Side-chain choices for a nanobody against a Nitrospinota anti-sigma factor antagonist

How does a binder cover a greasy patch while accommodating the charges beside it? This site on the anti-sigma factor antagonist from a Nitrospinota bacterium is largely helical, and it mixes valines and leucines with small polar residues, a tyrosine, a lysine and an arginine. All structures and binding effects described here are computed, and none has been measured.

Target sequence: MKCETRKVGNVTIFGIVGDVVFSHLNEIRETIKKEMAEATTNKFLLDLTKVGMIDSAGVGFIVSVYKTVLSNKGSFALINPNEAVESVLQTVGLTRLFKVFESEDEAIKAI

Starting nanobody: QVQLQESGGGLVQAGGSLRLSCAASGNISSMIYTGWYRQAPGKEREFVAAIIFDDIEVYADSVKGRFTISRDNAKNTVYLQMNSLKPEDTAVYYCASGFAKYWGQGTQVTVSS

A model of the two together, with the target as the first chain:
Amino acid sequence: MKCETRKVGNVTIFGIVGDVVFSHLNEIRETIKKEMAEATTNKFLLDLTKVGMIDSAGVGFIVSVYKTVLSNKGSFALINPNEAVESVLQTVGLTRLFKVFESEDEAIKAI
Amino acid sequence: QVQLQESGGGLVQAGGSLRLSCAASGNISSMIYTGWYRQAPGKEREFVAAIIFDDIEVYADSVKGRFTISRDNAKNTVYLQMNSLKPEDTAVYYCASGFAKYWGQGTQVTVSS
């Protein structure tokens, strides 16, 4: 499990590689917390292109990141979840809460 | 393991109101997400509303502006206030927690025209 941070203009993108599940969340959480604290802008994307699966703890983590971004009056969206991950997000109503884009370019233009 | 108990369903005329309750007991850590779903006869279960972290509220488009979800942490209970009810709101309403991992038994809501 890795979290790779990159910046495009005023947008910070967190690329997650591997599953977003309970056993792996500490590493992702600490990386994202640090990068958000050091960020000079408030636009964040979570890139799920290389994420295979997500469990309920992983979903809760995504919502906690969203809540932190909102508390700083920022913008948050997801990029390219696979069908299984997107189905989980849709079932729990989260696709009504924040936007999901199929590509980084679309997400950057919209956020 | 959490136990979820829905209550407050019944028969109401169109335009009326009902308040559903979802009371939780046991291991309530899953209540960080609490959602309401409904299933009409012959249809798939559909998302209605959810409350997350006590302050994030999400609504299906069909109920937005008419339904309000809220939480009373002292009672470990989540409410769904349903106003301006329509016949198409007729369904069994289910409470779920743990991001749809745990489910209650359901409560019937019938809206007559």

Numbering is sequential along each chain and follows no antibody scheme. In the starting model, binder Tyr33 and Tyr37 hydrogen-bond to the target backbone, and binder Asp55 forms a salt bridge with target Lys67. The binder's Phe47, Ile52, Phe53, Ile56, Val58 and Phe99 supply nonpolar contacts. Each mutant is made from, and compared with, the parent sequence, meaning the best design so far.

1. What would you expect if F53L were applied to the binder? Prediction: Expect weaker binding, likely. In CDR2, Phe53 lies against target Val63, Ser64 and Lys67. Leucine keeps Val63 and Lys67 but loses Ser64, suggesting that the broad ring covers this helix better.

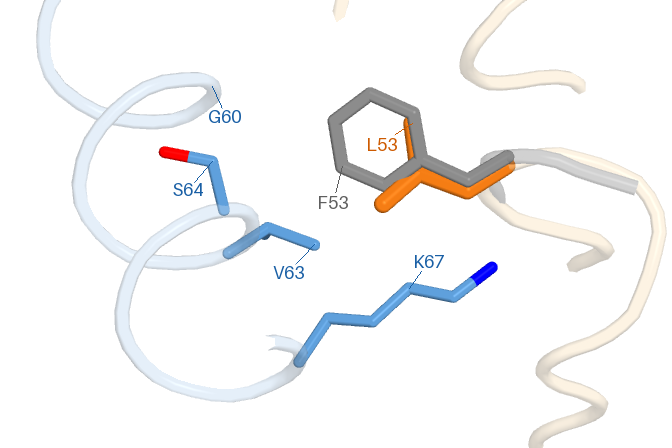
F53L near target Gly60, Val63, Ser64 and Lys67, with the old side chain gray, the new one orange and target residues blue. Here and below, any dashes link polar atoms that lie close in one sampled model; only those that persist from model to model count as bonds in the text.

2. How would you describe the impact of G98L on binding? Prediction: Strongly negative, most likely. Gly98 in CDR3 only grazes target Ser56, and with leucine there the binder cannot be placed reliably. That faint original contact does not explain so large a loss.

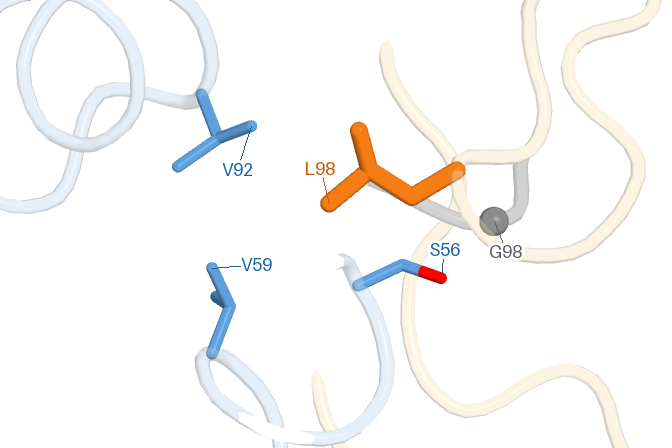
G98L with target Ser56, Val59 and Val92.

3. Does the V58K mutant retain, exceed or fall short of the binding of the parent sequence? Prediction: It falls far short. Val58 in CDR2 rests on target Arg96 and Leu97, whereas the mutant has no dependable binding geometry. Lysine plausibly suffers from bringing a positive charge close to both an arginine and a nonpolar leucine.

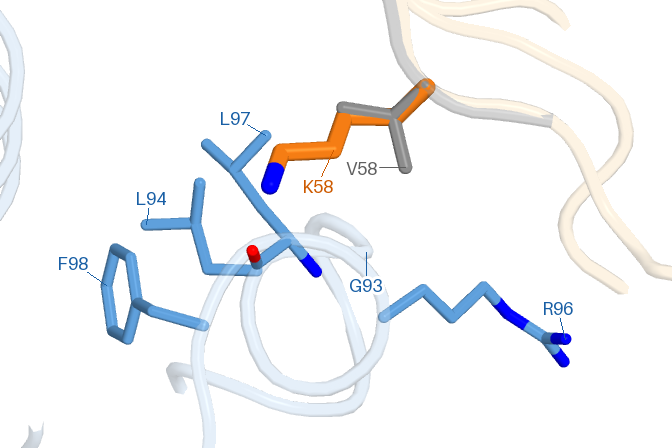
V58K overlaid on the parent's pose, with target Gly93, Leu94, Arg96, Leu97 and Phe98.

4. True or false: compared with the parent sequence, I56W changes binding very little? Prediction: False; binding deteriorates sharply. Ile56 in CDR2 fits against target Tyr66, Lys67 and Leu97. Tryptophan yields no convincing complex, perhaps because its rigid double ring is too bulky for that space.

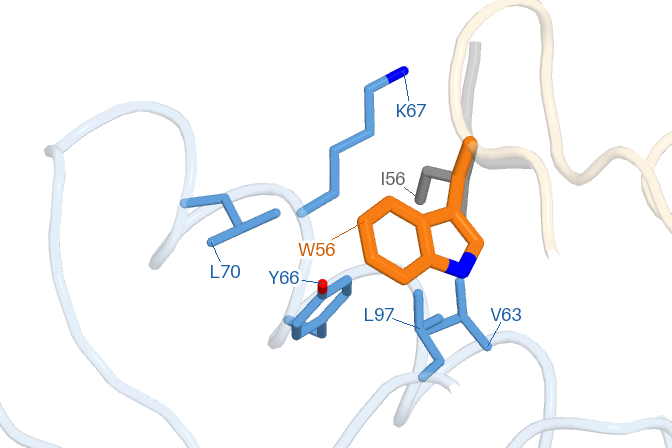
I56W overlaid on the parent's pose, with target Val63, Tyr66, Lys67, Leu70 and Leu97.

5. Does Y59E compromise recognition of the target? Prediction: No, recognition is essentially unaffected. Tyrosine and glutamate at this CDR2 position both just brush target Arg96. The added negative charge makes no salt bridge in the model, and the edit is not kept.

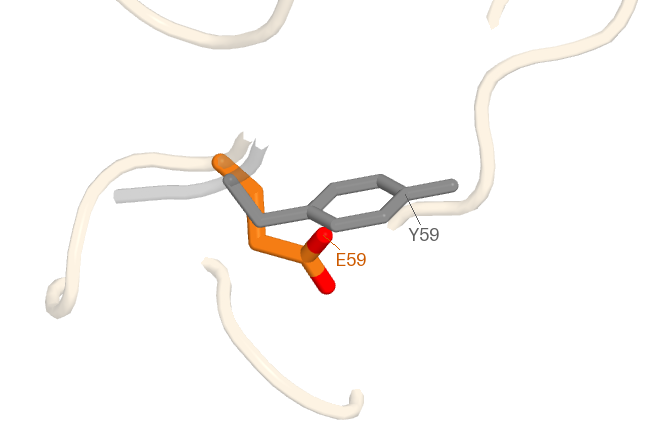
Y59E, with no target residue close enough to draw.

6. What would you expect from introducing Y33P? Prediction: Expect much weaker binding, probably. Tyr33 in CDR1 leans on target Val92 and hydrogen-bonds to its backbone, while the mutant's placement is uncertain. Proline has neither the aromatic ring nor the hydroxyl, and it may also distort the loop.

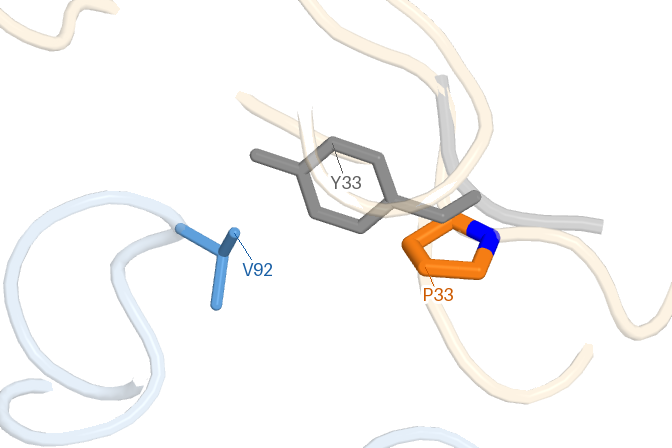
Y33P overlaid on the parent's pose, with target Val92.

7. How would you describe the impact of I52K? Prediction: Very negative, most likely. Ile52 in CDR2 meets target Val63, and with lysine the model finds no trustworthy arrangement. A likely cause is the cost of taking a charge out of water and setting it against hydrocarbon.

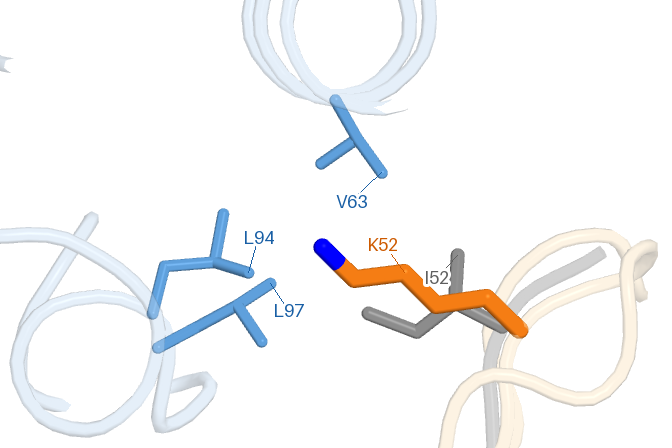
I52K overlaid on the parent's pose, with target Val63, Leu94 and Leu97.

8. Does V58L retain, exceed or fall short of the parent's binding? Prediction: It exceeds it. Binder Val58 contacts target Arg96 and Leu97, whereas Leu58 contacts only Leu97, and binder Ile56 loses target Lys67. The longer nonpolar side chain may fit Leu97 more snugly, though the contacts alone do not explain the gain. V58L joins the parent sequence.

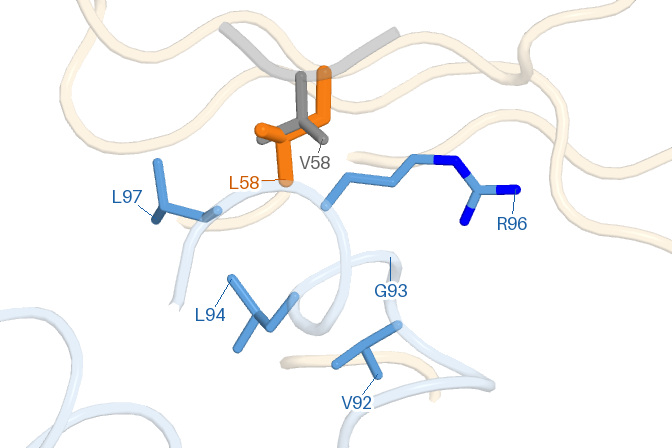
V58L with target Val92, Gly93, Leu94, Arg96 and Leu97.

9. True or false: F53G changes binding very little? Prediction: False; binding deteriorates. In the current parent, Phe53 presses on target Lys67, which glycine hardly reaches. Binder Ile56 regains its contact with that lysine, but apparently cannot make up for the missing ring.

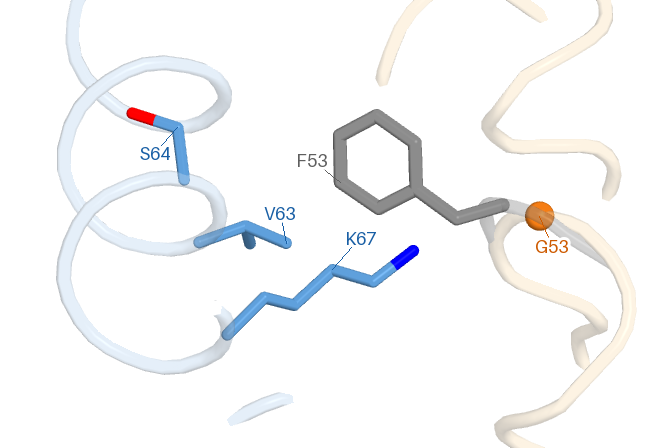
F53G with target Val63, Ser64 and Lys67.

10. Does I52V compromise recognition of the target? Prediction: No, recognition stays about the same. Binder Ile52 now only skims target Val63 and Leu94, and valine still skims Val63. Taken with I52K, this suggests that the position tolerates a small nonpolar trim far better than a long, charged side chain. The parent keeps isoleucine.

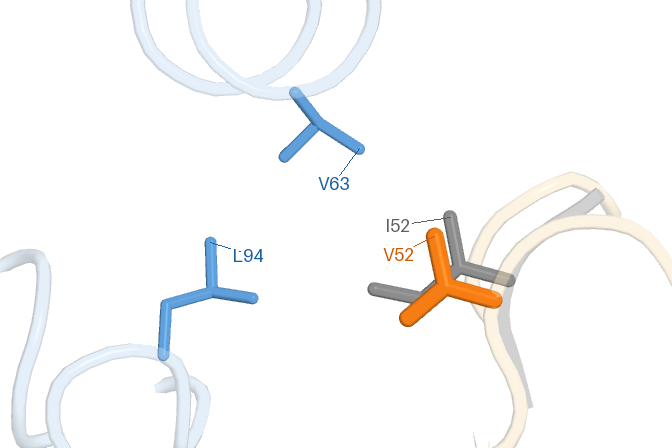
I52V with target Val63 and Leu94.

11. What would you expect if K101F were applied to the binder? Prediction: Expect weaker binding, likely. Lys101 in CDR3 has marginal contact with target Ser56. Phenylalanine settles against target Asp55 and Ser56, and binder Ile56 picks up target Lys67. The added contact may be a poor chemical match, since an acidic, polar spot should suit lysine better than a nonpolar ring.

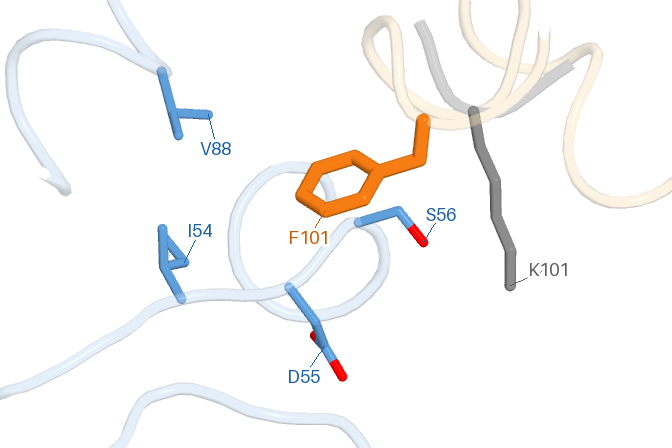
K101F with target Ile54, Asp55, Ser56 and Val88.

12. How would you describe the impact of Y33D on binding? Prediction: Negative, most likely. Binder Tyr33 offers both packing and a hydrogen bond to target Val92, while aspartate makes no lasting contact with the target. Together with Y33P, this points to the tyrosine side chain itself as valuable.

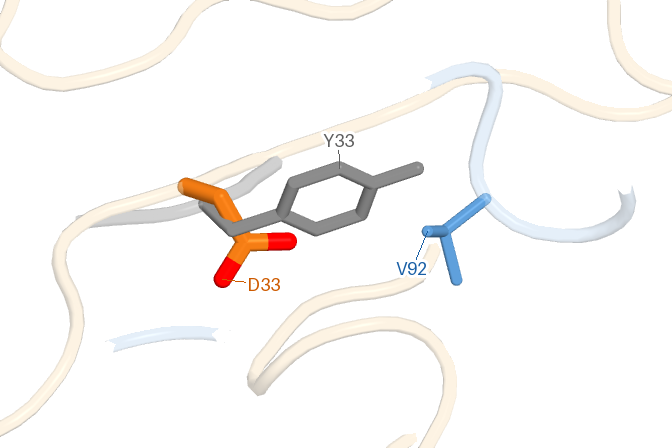
Y33D with target Val92.

13. Does G98K retain, exceed or fall short of the parent's binding? Prediction: It falls short. Like glycine, lysine at binder position 98 scarcely reaches target Ser56, although binder Lys101 now sits against that serine. These contacts give no clear reason for the decline.

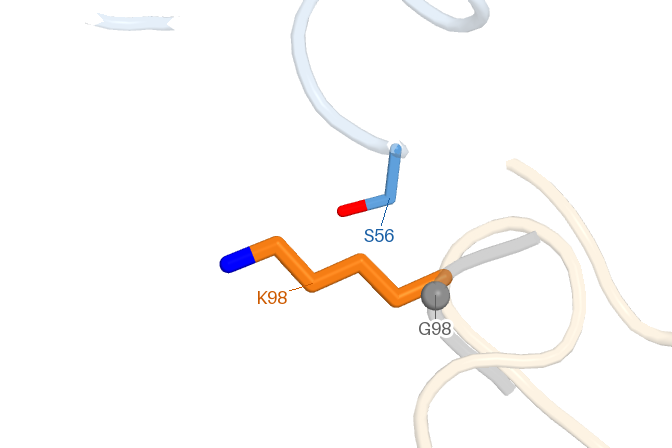
G98K with target Ser56.

14. True or false: F99V leaves binding close to that of the parent sequence? Prediction: False; binding deteriorates greatly. Phe99 in CDR3 nestles among target Val59, Gly60, Val63, Val92 and Leu94, and the mutant cannot be positioned with confidence. Valine is also nonpolar, but is probably too short to fill this hydrophobic patch.

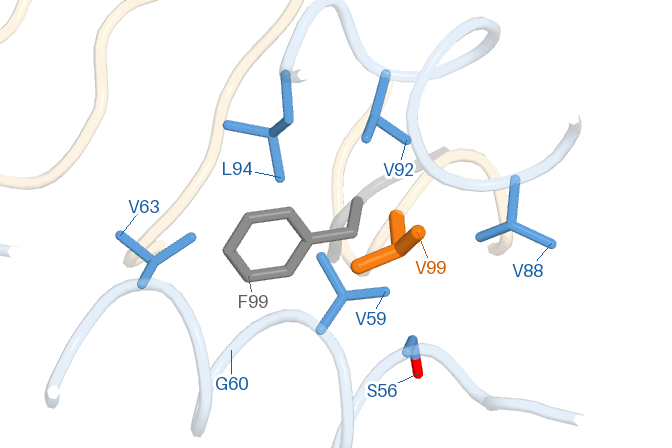
F99V overlaid on the parent's pose, with target Ser56, Val59, Gly60, Val63, Val88, Val92 and Leu94.

15. Does Y59R compromise recognition of the target? Prediction: Yes, severely. In this parent, binder Tyr59 has a backbone hydrogen bond to target Arg96, which dwindles to a glancing contact in the mutant. Repulsion between the two arginines is a reasonable inference. It fits the tolerance of glutamate here, although Y59E is made in a different parent.

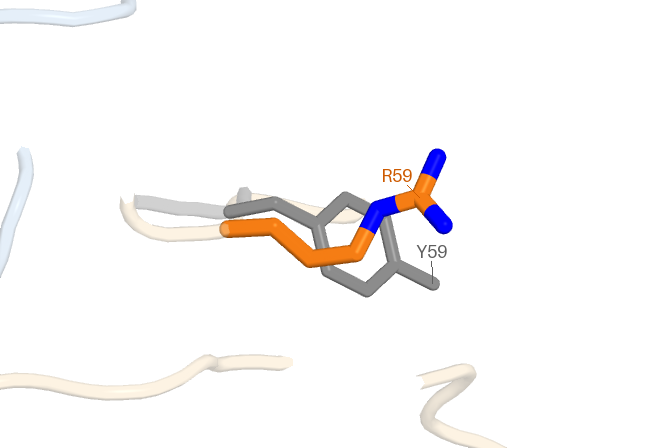
Y59R, with no target residue close enough to draw.

16. What would you expect from introducing G98H? Prediction: Expect stronger binding, probably. Binder His98 only grazes target Ser56, just as glycine does, so direct contacts do not account for the gain. Histidine might support the shape of CDR3 in a way that leucine and lysine cannot, but that is conjecture. G98H joins V58L in the parent sequence.

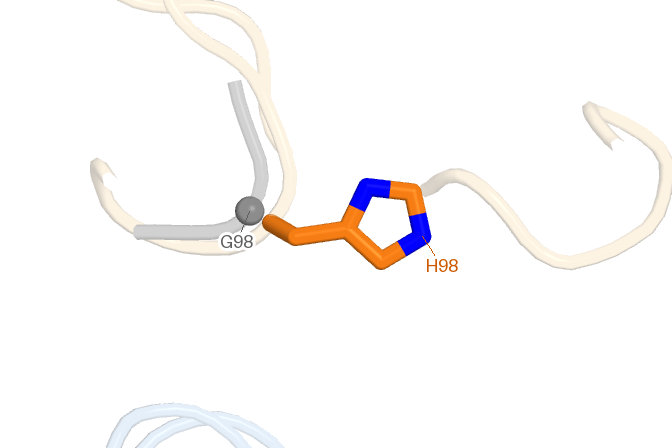
G98H, with no target residue close enough to draw.

17. How would you describe the impact of F53L on a parent carrying V58L+G98H? Prediction: Negative, most likely. Binder Phe53 covers target Val63 and Lys67, while leucine holds only Lys67. Elsewhere, binder Tyr37 gains packing against target Thr91 and binder Leu58 against target Gly93, but binder Ile56 loses target Tyr66. As in the starting design, the ring appears to cover the helix better.

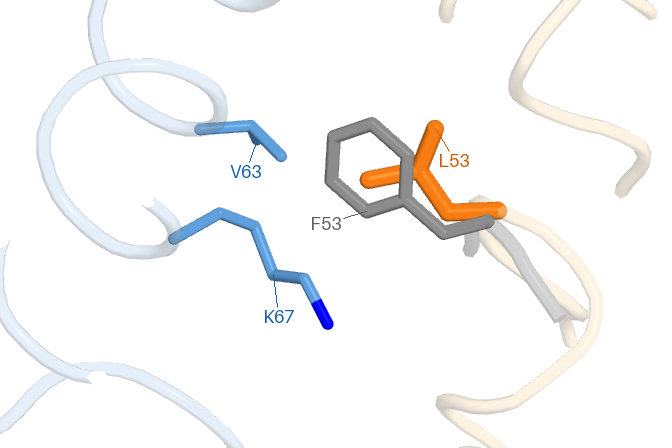
F53L with target Val63 and Lys67.

18. Does T34V retain, exceed or fall short of the parent's binding? Prediction: It roughly retains it. Neither threonine nor the similarly shaped valine at this CDR1 position makes persistent contact with the target, which is consistent with little change. The edit is not kept.

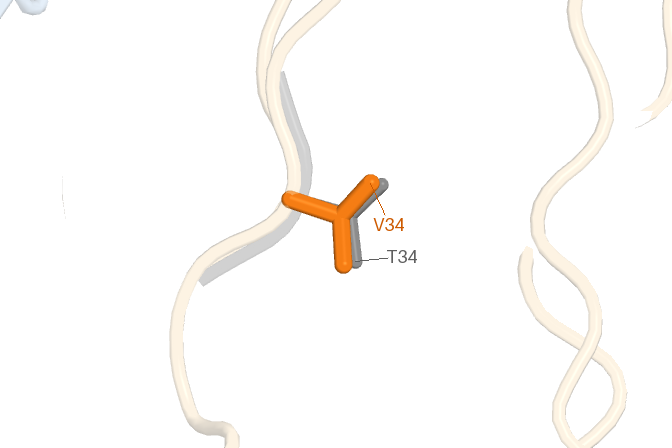
T34V, with no target residue close enough to draw.

The best design overall is V58L+G98H. It is predicted to bind far better than the starting nanobody, with moderate confidence in the modelled interface.

Final sequence: QVQLQESGGGLVQAGGSLRLSCAASGNISSMIYTGWYRQAPGKEREFVAAIIFDDIELYADSVKGRFTISRDNAKNTVYLQMNSLKPEDTAVYYCASHFAKYWGQGTQVTVSS

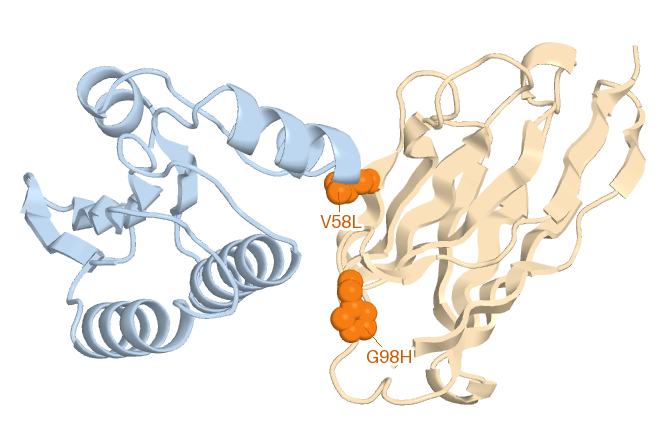
The whole final complex, with the target pale blue, the binder pale orange and the side chains changed by V58L+G98H as orange spheres.

What does this target want from a binder? The predictions favor well-fitted nonpolar side chains, with aromatic rings at key positions. Binder Phe99 covers the patch around target Val59, Val63, Val92 and Leu94, binder Phe53 spans target Val63 and Lys67, and binder Tyr33 both touches target Val92 and hydrogen-bonds to its backbone. Beside target Leu97, the favored binder residues are isoleucine at 56 and leucine at 58, while position 52 accepts isoleucine or valine. Histidine is the best residue tried at binder position 98, for reasons that remain unclear.

Around this core, the model places binder Lys101 on target Ser56 and keeps the backbone hydrogen bond between binder Tyr59 and target Arg96. Binder Asp55 pairs with target Lys67, binder Tyr37 bonds to the backbone of target Thr91, and binder Phe47 lies over target Val92, Gly93 and Arg96, although no mutant tests these three binder residues. The predictions advise against replacing the binder's rings at 33, 53 or 99 with smaller side chains, adding positive charge at 52, 58, 59 or 98, and placing tryptophan at 56, leucine at 98 or phenylalanine at 101.